The starting design was a 65-residue minibinder that laid two helices across the strands and adjoining loops of its target, a DUF2690 domain-containing protein from Pseudonocardiaceae.

Target sequence: MRTTGKIAALLGTTAALLALTTGAAAAGPEHHNTDPLGTGCASGASTIRSGSVGGIGYEIRYSAACGTNWVRVPALSGTVYMLIRSDWGGSAVGGYQTGSGGSHWTPQVYAPGSTCVTFWVQRIGSGDPATGNVRLC

Starting binder sequence: QLTKEELQKSYNEAFEVLEELWKFKKKTKNPKKAARVSELMFEVLKNPRFDAEQIRAELAALKAQ

A model of the two together, with the target as the first chain:
């Protein structure tokens, strides 16, 4: 397309803005119980809590851009049950996942600002070690 | 297949029931009771249609000896 520098810059910025807009979705309750990667919320997310249960490491991820949290297991081995809920709506998300490596995660919960979340992580097998309900604000 | 809303309700109940089961599992010194609680916790974990009333009734029976 032979356009002026202004139009080319607009098309370039439009493409970048569309990508940034889809990847930098604004905070809002519409993110509740959705995939943090598919929504773009995981881009720029941070870990606000980490720990382990039965030798399996877990992280509580936070997206300031989306106002959300989720549980992530960076290297799943065996079967892990992961739940998280937010004081915002009380709705819990999660389930069990089985794997032999690789990163696994729950859907995200909407927890804007200082809204607390509660999570449970449990490894299945050998005594079924669990975190219990852990509240994080 | 459970709807998204039915799964959310099930997981909310699971949070409550798992806490009750886990607290008793940590407290009991009876290994047979601890093993039974683990089976109940696994039923909650694997079956999103778990019966919370039934699970709680079994836990009450374990507490009563």
């Amino acid at each position: 397309m032979r356009t002026t520098g202004k139009i080319a810059a607009l098309l370039g910025t439009t493409a970048a803005l569309l990508a940034l807009t889809t990847g930098a979705a604004a905070a809002g309750p519409e993110h509740h119980n959705t995939d943090p990667l598919g929504t773009g919320c995981a881009s720029g997310a941070s870990t606000i809590r980490s720990g382990s249960v039965g030798g399996i490491g877990y992280e509580i991820r936070y997206s300031a851009a989306c106002g959300t949290n989720w549980v992530r297991v960076p290297a799943l081995s065996g079967t892990v049950y992961m739940l998280i809920r937010s004081d915002w709506g009380g709705s819990a998300v999660g389930g069990y996942q089985t794997g032999s490596g690789g990163s696994h995660w729950t859907p995200q919960v909407y927890a804007p600002g200082s809204t607390c979340v509660t999570f449970w992580v449990q490894r299945i097998g050998s005594g079924d070690p669990a975190t219990g309900n852990v509240r994080l604000c | 297949q459970l709807t998204k809303e039915e799964l959310q309700k099930s997981y909310n109940e699971a949070f409550e029931v798992l806490e009750e089961l886990w607290k008793f599992k940590k407290k009991t010194k009876n290994p047979k009771k601890a093993a039974r609680v683990s089976e109940l916790m696994f039923e909650v974990l694997k079956n999103p249609r778990f019966d919370a009333e039934q699970i709680r009734a079994e836990l009450a029976a374990l507490k009563a000896q």

The first helix made most of the contacts, with Tyr11 and Phe15 against target Leu83 and Ala92, Leu18 and Trp22 against target Trp120, and Glu16 in a salt bridge with target Arg85. From the second helix, Met41, Phe42 and Leu45 met target Trp120, Ile124 and Tyr81, respectively. All structures and effects on binding described here were computed, not measured.

## Trial 1: position 15

Changing binder phenylalanine 15 to glutamate lowered predicted affinity. The ring had nestled among target residues including Leu83, Ile84, Ala92 and Phe119, and the variant could not be placed reliably. This largely nonpolar patch probably disfavored a buried charge, even with target Arg85 nearby.

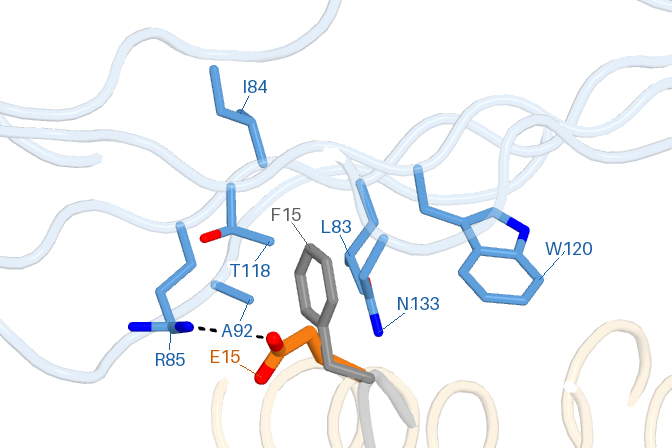
Phenylalanine 15 (gray) to glutamate (orange), with target residues including Leu83, Arg85 and Ala92 in blue. The close-ups each come from a single predicted structure, whose polar contacts are dashed; a bond that most other predictions lack is treated as absent in the text.

## Trial 2: position 15

The substitution of phenylalanine 15 to tyrosine also came out behind in the prediction. No dependable binding geometry emerged. Tyrosine adds only a hydroxyl, so the site around target Leu83 and Phe119 may have lacked room or a partner for it.

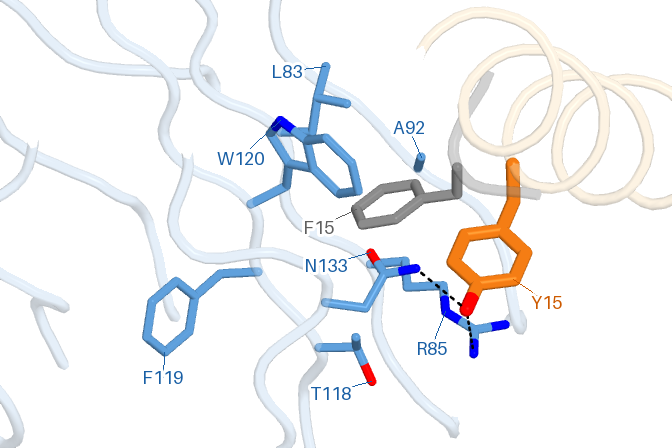
Phenylalanine 15 to tyrosine, near target Leu83, Thr118 and Phe119.

## Trial 3: position 18

With leucine 18 changed to isoleucine, the modelled interface deteriorated. Leucine had rested on target Trp120, whereas the variant's placement was uncertain. Both side chains are hydrophobic and equal in size, suggesting that shape mattered here.

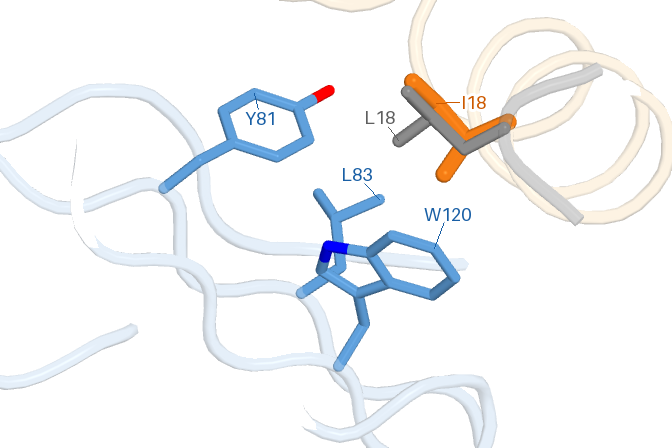
Leucine 18 to isoleucine, beside target Tyr81, Leu83 and Trp120.

## Trial 4: position 12

Predicted affinity was lower after changing asparagine 12 to serine. Asparagine had hydrogen-bonded to the backbone of target Gly90 and Ala92. With no trustworthy model of the variant complex, the cause remained unclear.

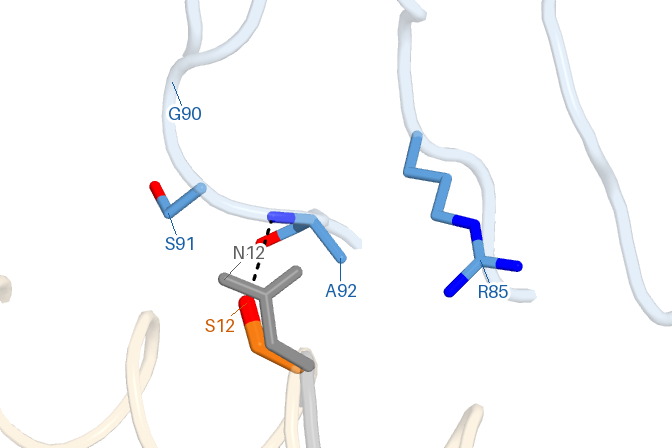
Asparagine 12 to serine, with target Gly90, Ser91 and Ala92.

## Trial 5: position 22

Converting tryptophan 22 to glutamine put the design behind in the prediction. The indole had covered target Trp120 and Ala130, and the variant found no convincing docked position. A smaller, polar amide probably could not replace that broad surface. The starting design remained the parent sequence, the one on which the next substitution was made.

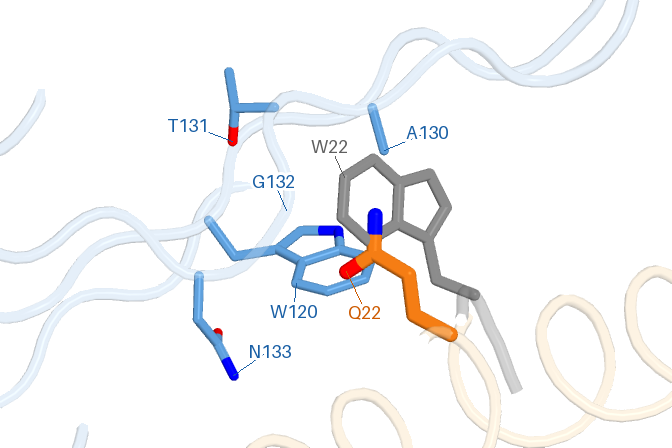
Tryptophan 22 to glutamine, near target Trp120 and Ala130.

## Trial 6: position 45

The modelled interface improved greatly on changing leucine 45 to isoleucine. Leucine had touched only target Tyr81, while isoleucine also reached Tyr96 and Ile124. Branching closer to the backbone apparently fitted this hydrophobic cluster better. Binder Gln8 also gained contact with target Ser91, and the variant became the parent sequence.

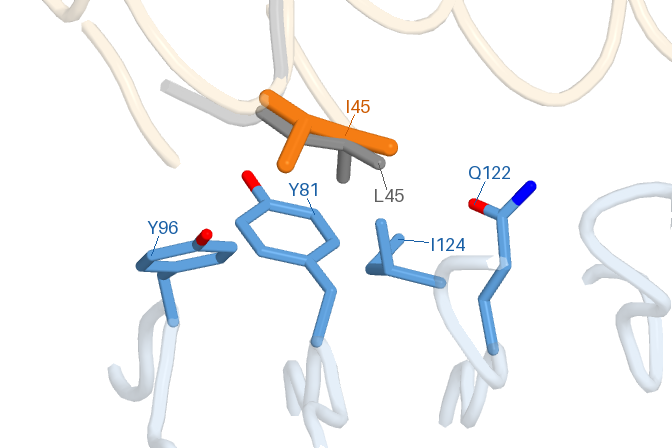
Leucine 45 to isoleucine, among target Tyr81, Tyr96 and Ile124.

## Trial 7: position 46

Switching lysine 46 to arginine left predicted affinity about the same. Lysine had lain against target Tyr96 and hydrogen-bonded to it, whereas arginine only grazed it, suggesting that this interaction contributed little. Lysine was retained.

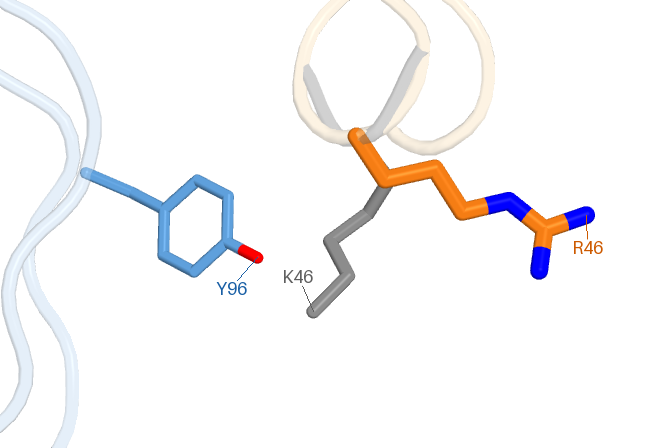
Lysine 46 to arginine, beside target Tyr96.

## Trial 8: position 42

The change of phenylalanine 42 to leucine came out ahead in the prediction. Both side chains contacted target Ile124, and binder Gln8 lost a hydrogen bond to target Ser91, so the contacts did not explain the gain. Leu42 joined Ile45 in the parent sequence.

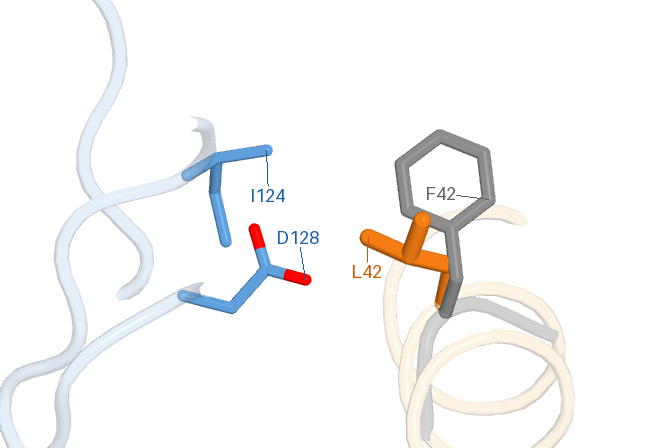
Phenylalanine 42 to leucine, with target Ile124 and Asp128.

## Trial 9: position 41

Changing methionine 41 to histidine made predicted affinity much lower. Histidine stayed against target Trp120 and added a hydrogen bond to Gln122, while binder Glu19 gained one to target Asn133. However, binder Leu42 lost contact with target Ile124. The new polar bonds apparently could not compensate for the fit of a flexible, nonpolar chain.

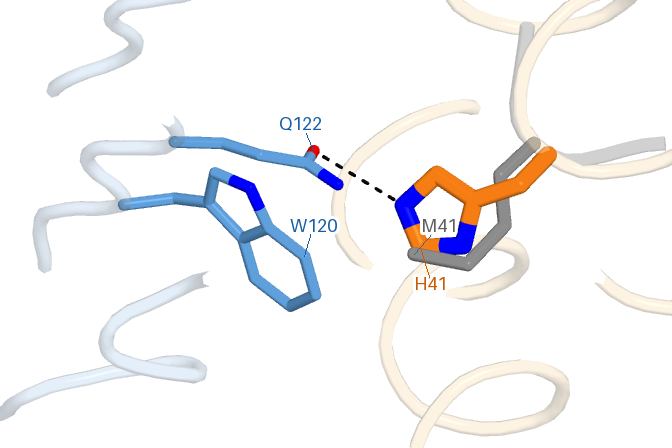
Methionine 41 to histidine, beside target Trp120 and Gln122.

## Trial 10: position 45

The modelled interface deteriorated sharply when isoleucine 45 was changed to methionine. In this parent sequence, isoleucine touched target Tyr81 and Tyr96. Methionine kept Tyr81 but exchanged Tyr96 for Gln122 and Ile124. Losing the branched fit against Tyr96 may have outweighed gains elsewhere, where binder Asn12 met target Ser91 and binder Glu19 added a hydrogen bond to target Asn133.

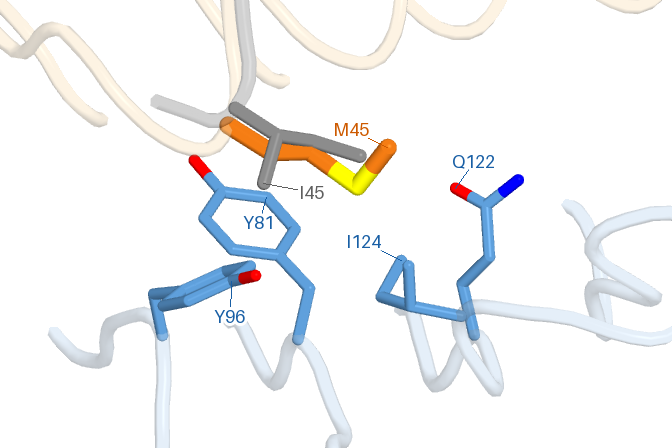
Isoleucine 45 to methionine, among target Tyr81, Tyr96, Gln122 and Ile124.

## Trial 11: position 11

The variant with tyrosine 11 changed to glutamate fell far behind in the prediction. Tyrosine had spread over target Leu83 and the stretch from Ala92 to Gly95, hydrogen-bonding to the Gly94 backbone. Glutamate reached only Ala92. Glycines leave the backbone exposed, which probably suited a flat ring better than a carboxylate.

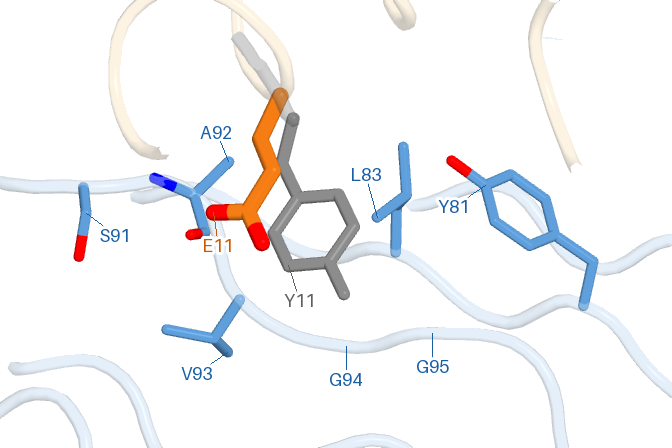
Tyrosine 11 to glutamate, with target Leu83 and Ala92 through Gly95.

## Trial 12: position 4

The substitution of lysine 4 to glutamine came out roughly level in the prediction. Lysine had leaned on target Asn33, and glutamine scarcely reached it, so this loop contact seemed to matter little. The parent sequence kept lysine.

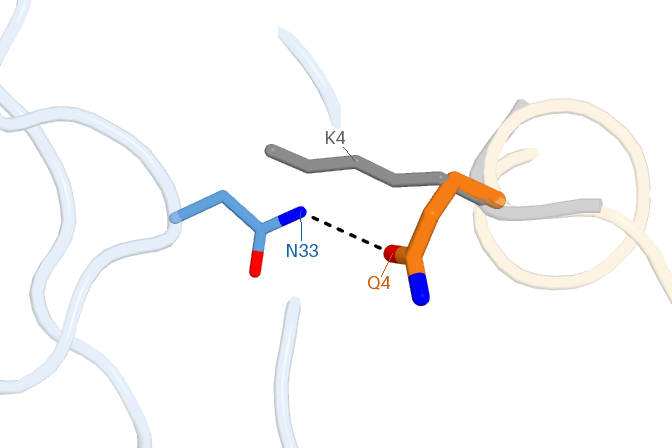
Lysine 4 to glutamine, near target Asn33.

## Trial 13: position 8

Predicted affinity was higher with glutamine 8 changed to glutamate. The new side chain preserved contact with target Ser91 and formed hydrogen bonds to both Ser91 and Asn33. Binder Lys4 also gained a hydrogen bond to the target Asn33 backbone. A carboxylate is a strong acceptor, which plausibly suited these polar partners. Glu8 was carried forward.

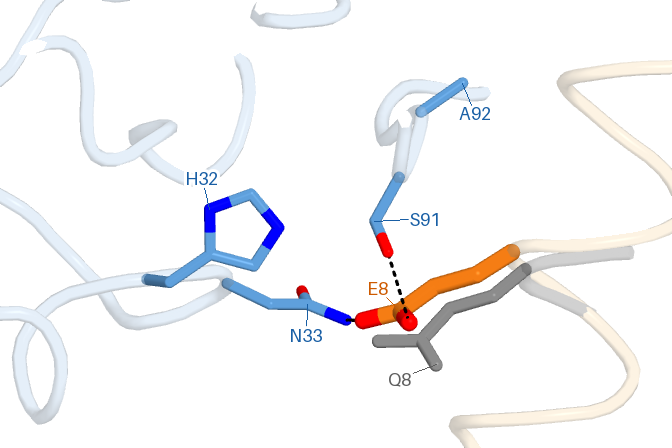
Glutamine 8 to glutamate, with target His32, Asn33 and Ser91.

## Trial 14: position 11

Changing tyrosine 11 to phenylalanine made little difference to predicted affinity. The hydrogen bond to target Gly94 disappeared, but the ring covered the same residues, implying that it mattered more than the hydroxyl. Tyrosine stayed in the parent sequence.

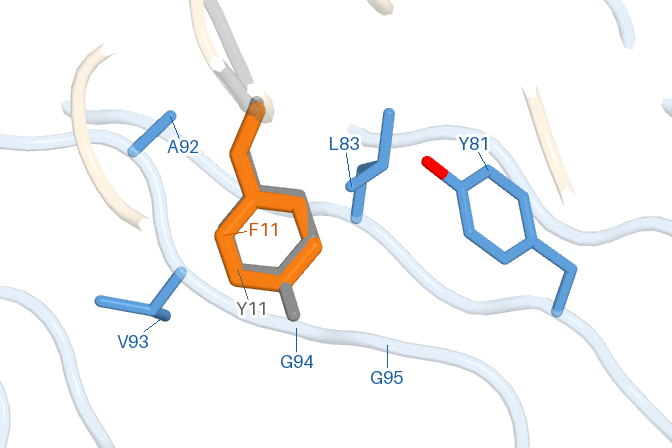
Tyrosine 11 to phenylalanine, beside target Leu83, Val93 and Gly94.

## Trial 15: position 45

Returning isoleucine 45 to leucine lowered predicted affinity steeply. Contact with target Tyr96 and Ile124 vanished, leaving only Tyr81. This mirrored trial 6 and indicated that isoleucine's shape still mattered with Glu8 and Leu42 in the binder.

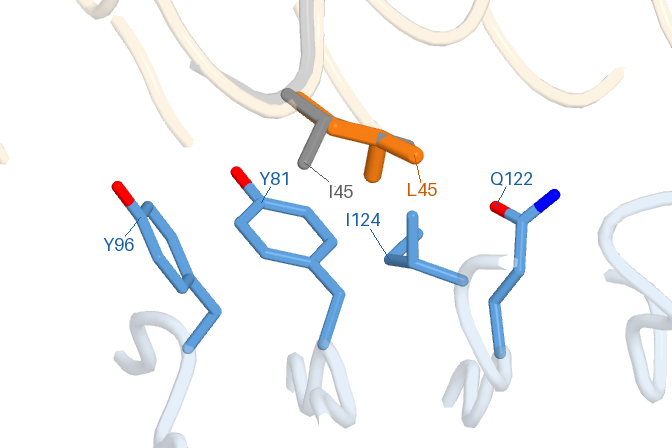
Isoleucine 45 to leucine, among target Tyr81, Tyr96 and Ile124.

## Trial 16: position 11

On changing tyrosine 11 to threonine, the modelled interface deteriorated severely. Threonine touched target Ala92 and Val93 but lost Leu83, Gly94 and Gly95, probably being too short to span the patch. Binder Lys4 and Asn12 also lost their hydrogen bonds to the target backbone at Asn33 and Gly90.

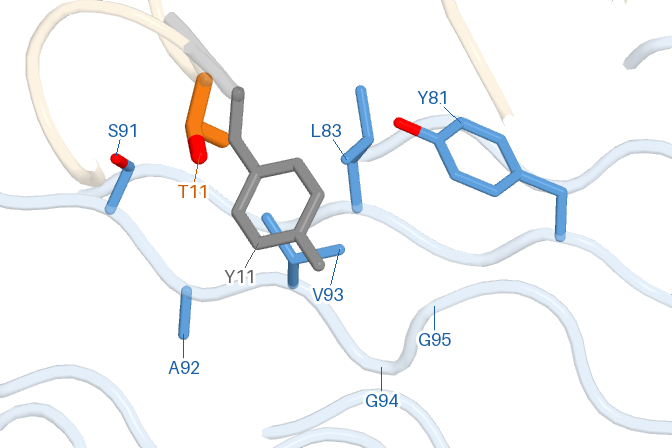
Tyrosine 11 to threonine, with target Leu83, Ala92 and Val93.

## Trial 17: position 18

The substitution of leucine 18 to aspartate came out far behind in the prediction. Leucine had sat against target Tyr81 and Trp120, and the variant had no reliable bound arrangement. A short, charged side chain would probably shed water at considerable cost beside these rings.

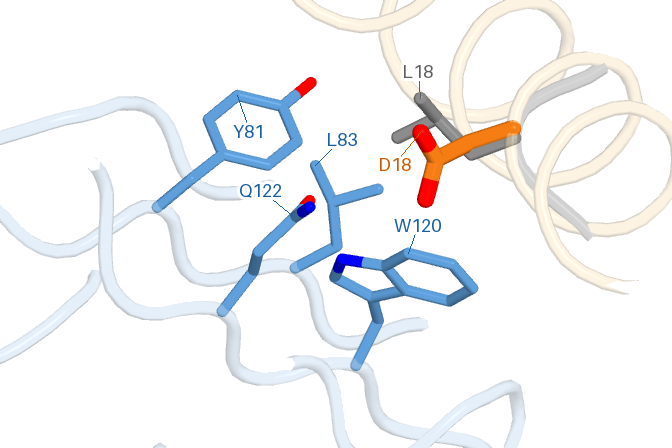
Leucine 18 to aspartate, overlaid on the parent sequence's pose, with target Tyr81 and Trp120.

## Trial 18: position 12

Predicted affinity held about steady after changing asparagine 12 to valine. Asparagine had touched target Ala92 and hydrogen-bonded to the Gly90 backbone, while valine merely brushed that area. The bond therefore seemed dispensable, at least in this parent sequence, and the earlier serine result remained unexplained. Asparagine was kept.

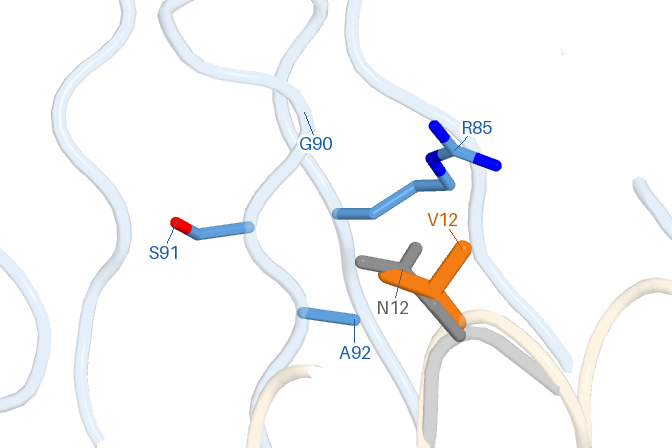
Asparagine 12 to valine, near target Arg85, Gly90 and Ala92.

## The final design and what the predictions favor

The best design combined leucine 45 to isoleucine, phenylalanine 42 to leucine and glutamine 8 to glutamate. It came out far ahead of the start in the prediction, with a confidently modelled interface.

Final binder sequence: QLTKEELEKSYNEAFEVLEELWKFKKKTKNPKKAARVSELMLEVIKNPRFDAEQIRAELAALKAQ

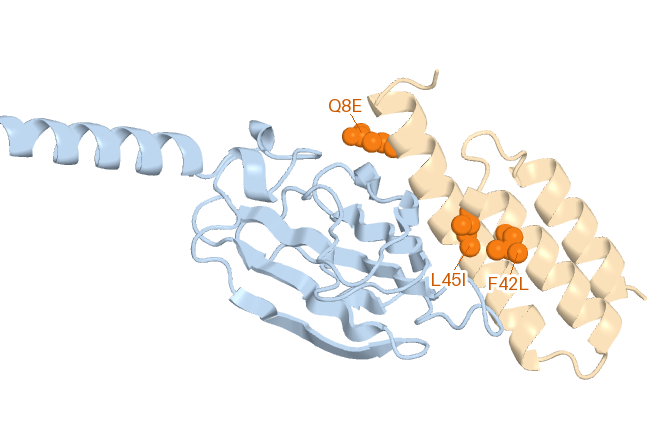
The final complex, with the target pale blue, the binder pale orange and the substituted side chains as orange spheres.

Against this target, the predictions favor a first helix with an aromatic and hydrophobic face: tyrosine or phenylalanine at 11 over target Ala92 to Gly95, phenylalanine at 15 beside target Leu83, and leucine at 18 and tryptophan at 22 against target Trp120. Glutamate is preferred at 8, within hydrogen-bonding reach of target Asn33 and Ser91. On the second helix, they favor methionine at 41, leucine at 42 and especially isoleucine at 45, against target Tyr81 and Tyr96.

Binder positions 4 and 46 tolerated the substitutions tried, and 12 accepted valine, though not serine in an earlier parent sequence. The predictions argue against acidic residues at 11, 15 or 18, threonine at 11, tyrosine at 15, polar replacements at 22 or 41, and methionine at 45. They also caution against treating leucine and isoleucine as interchangeable, since position 18 preferred the former and position 45 the latter.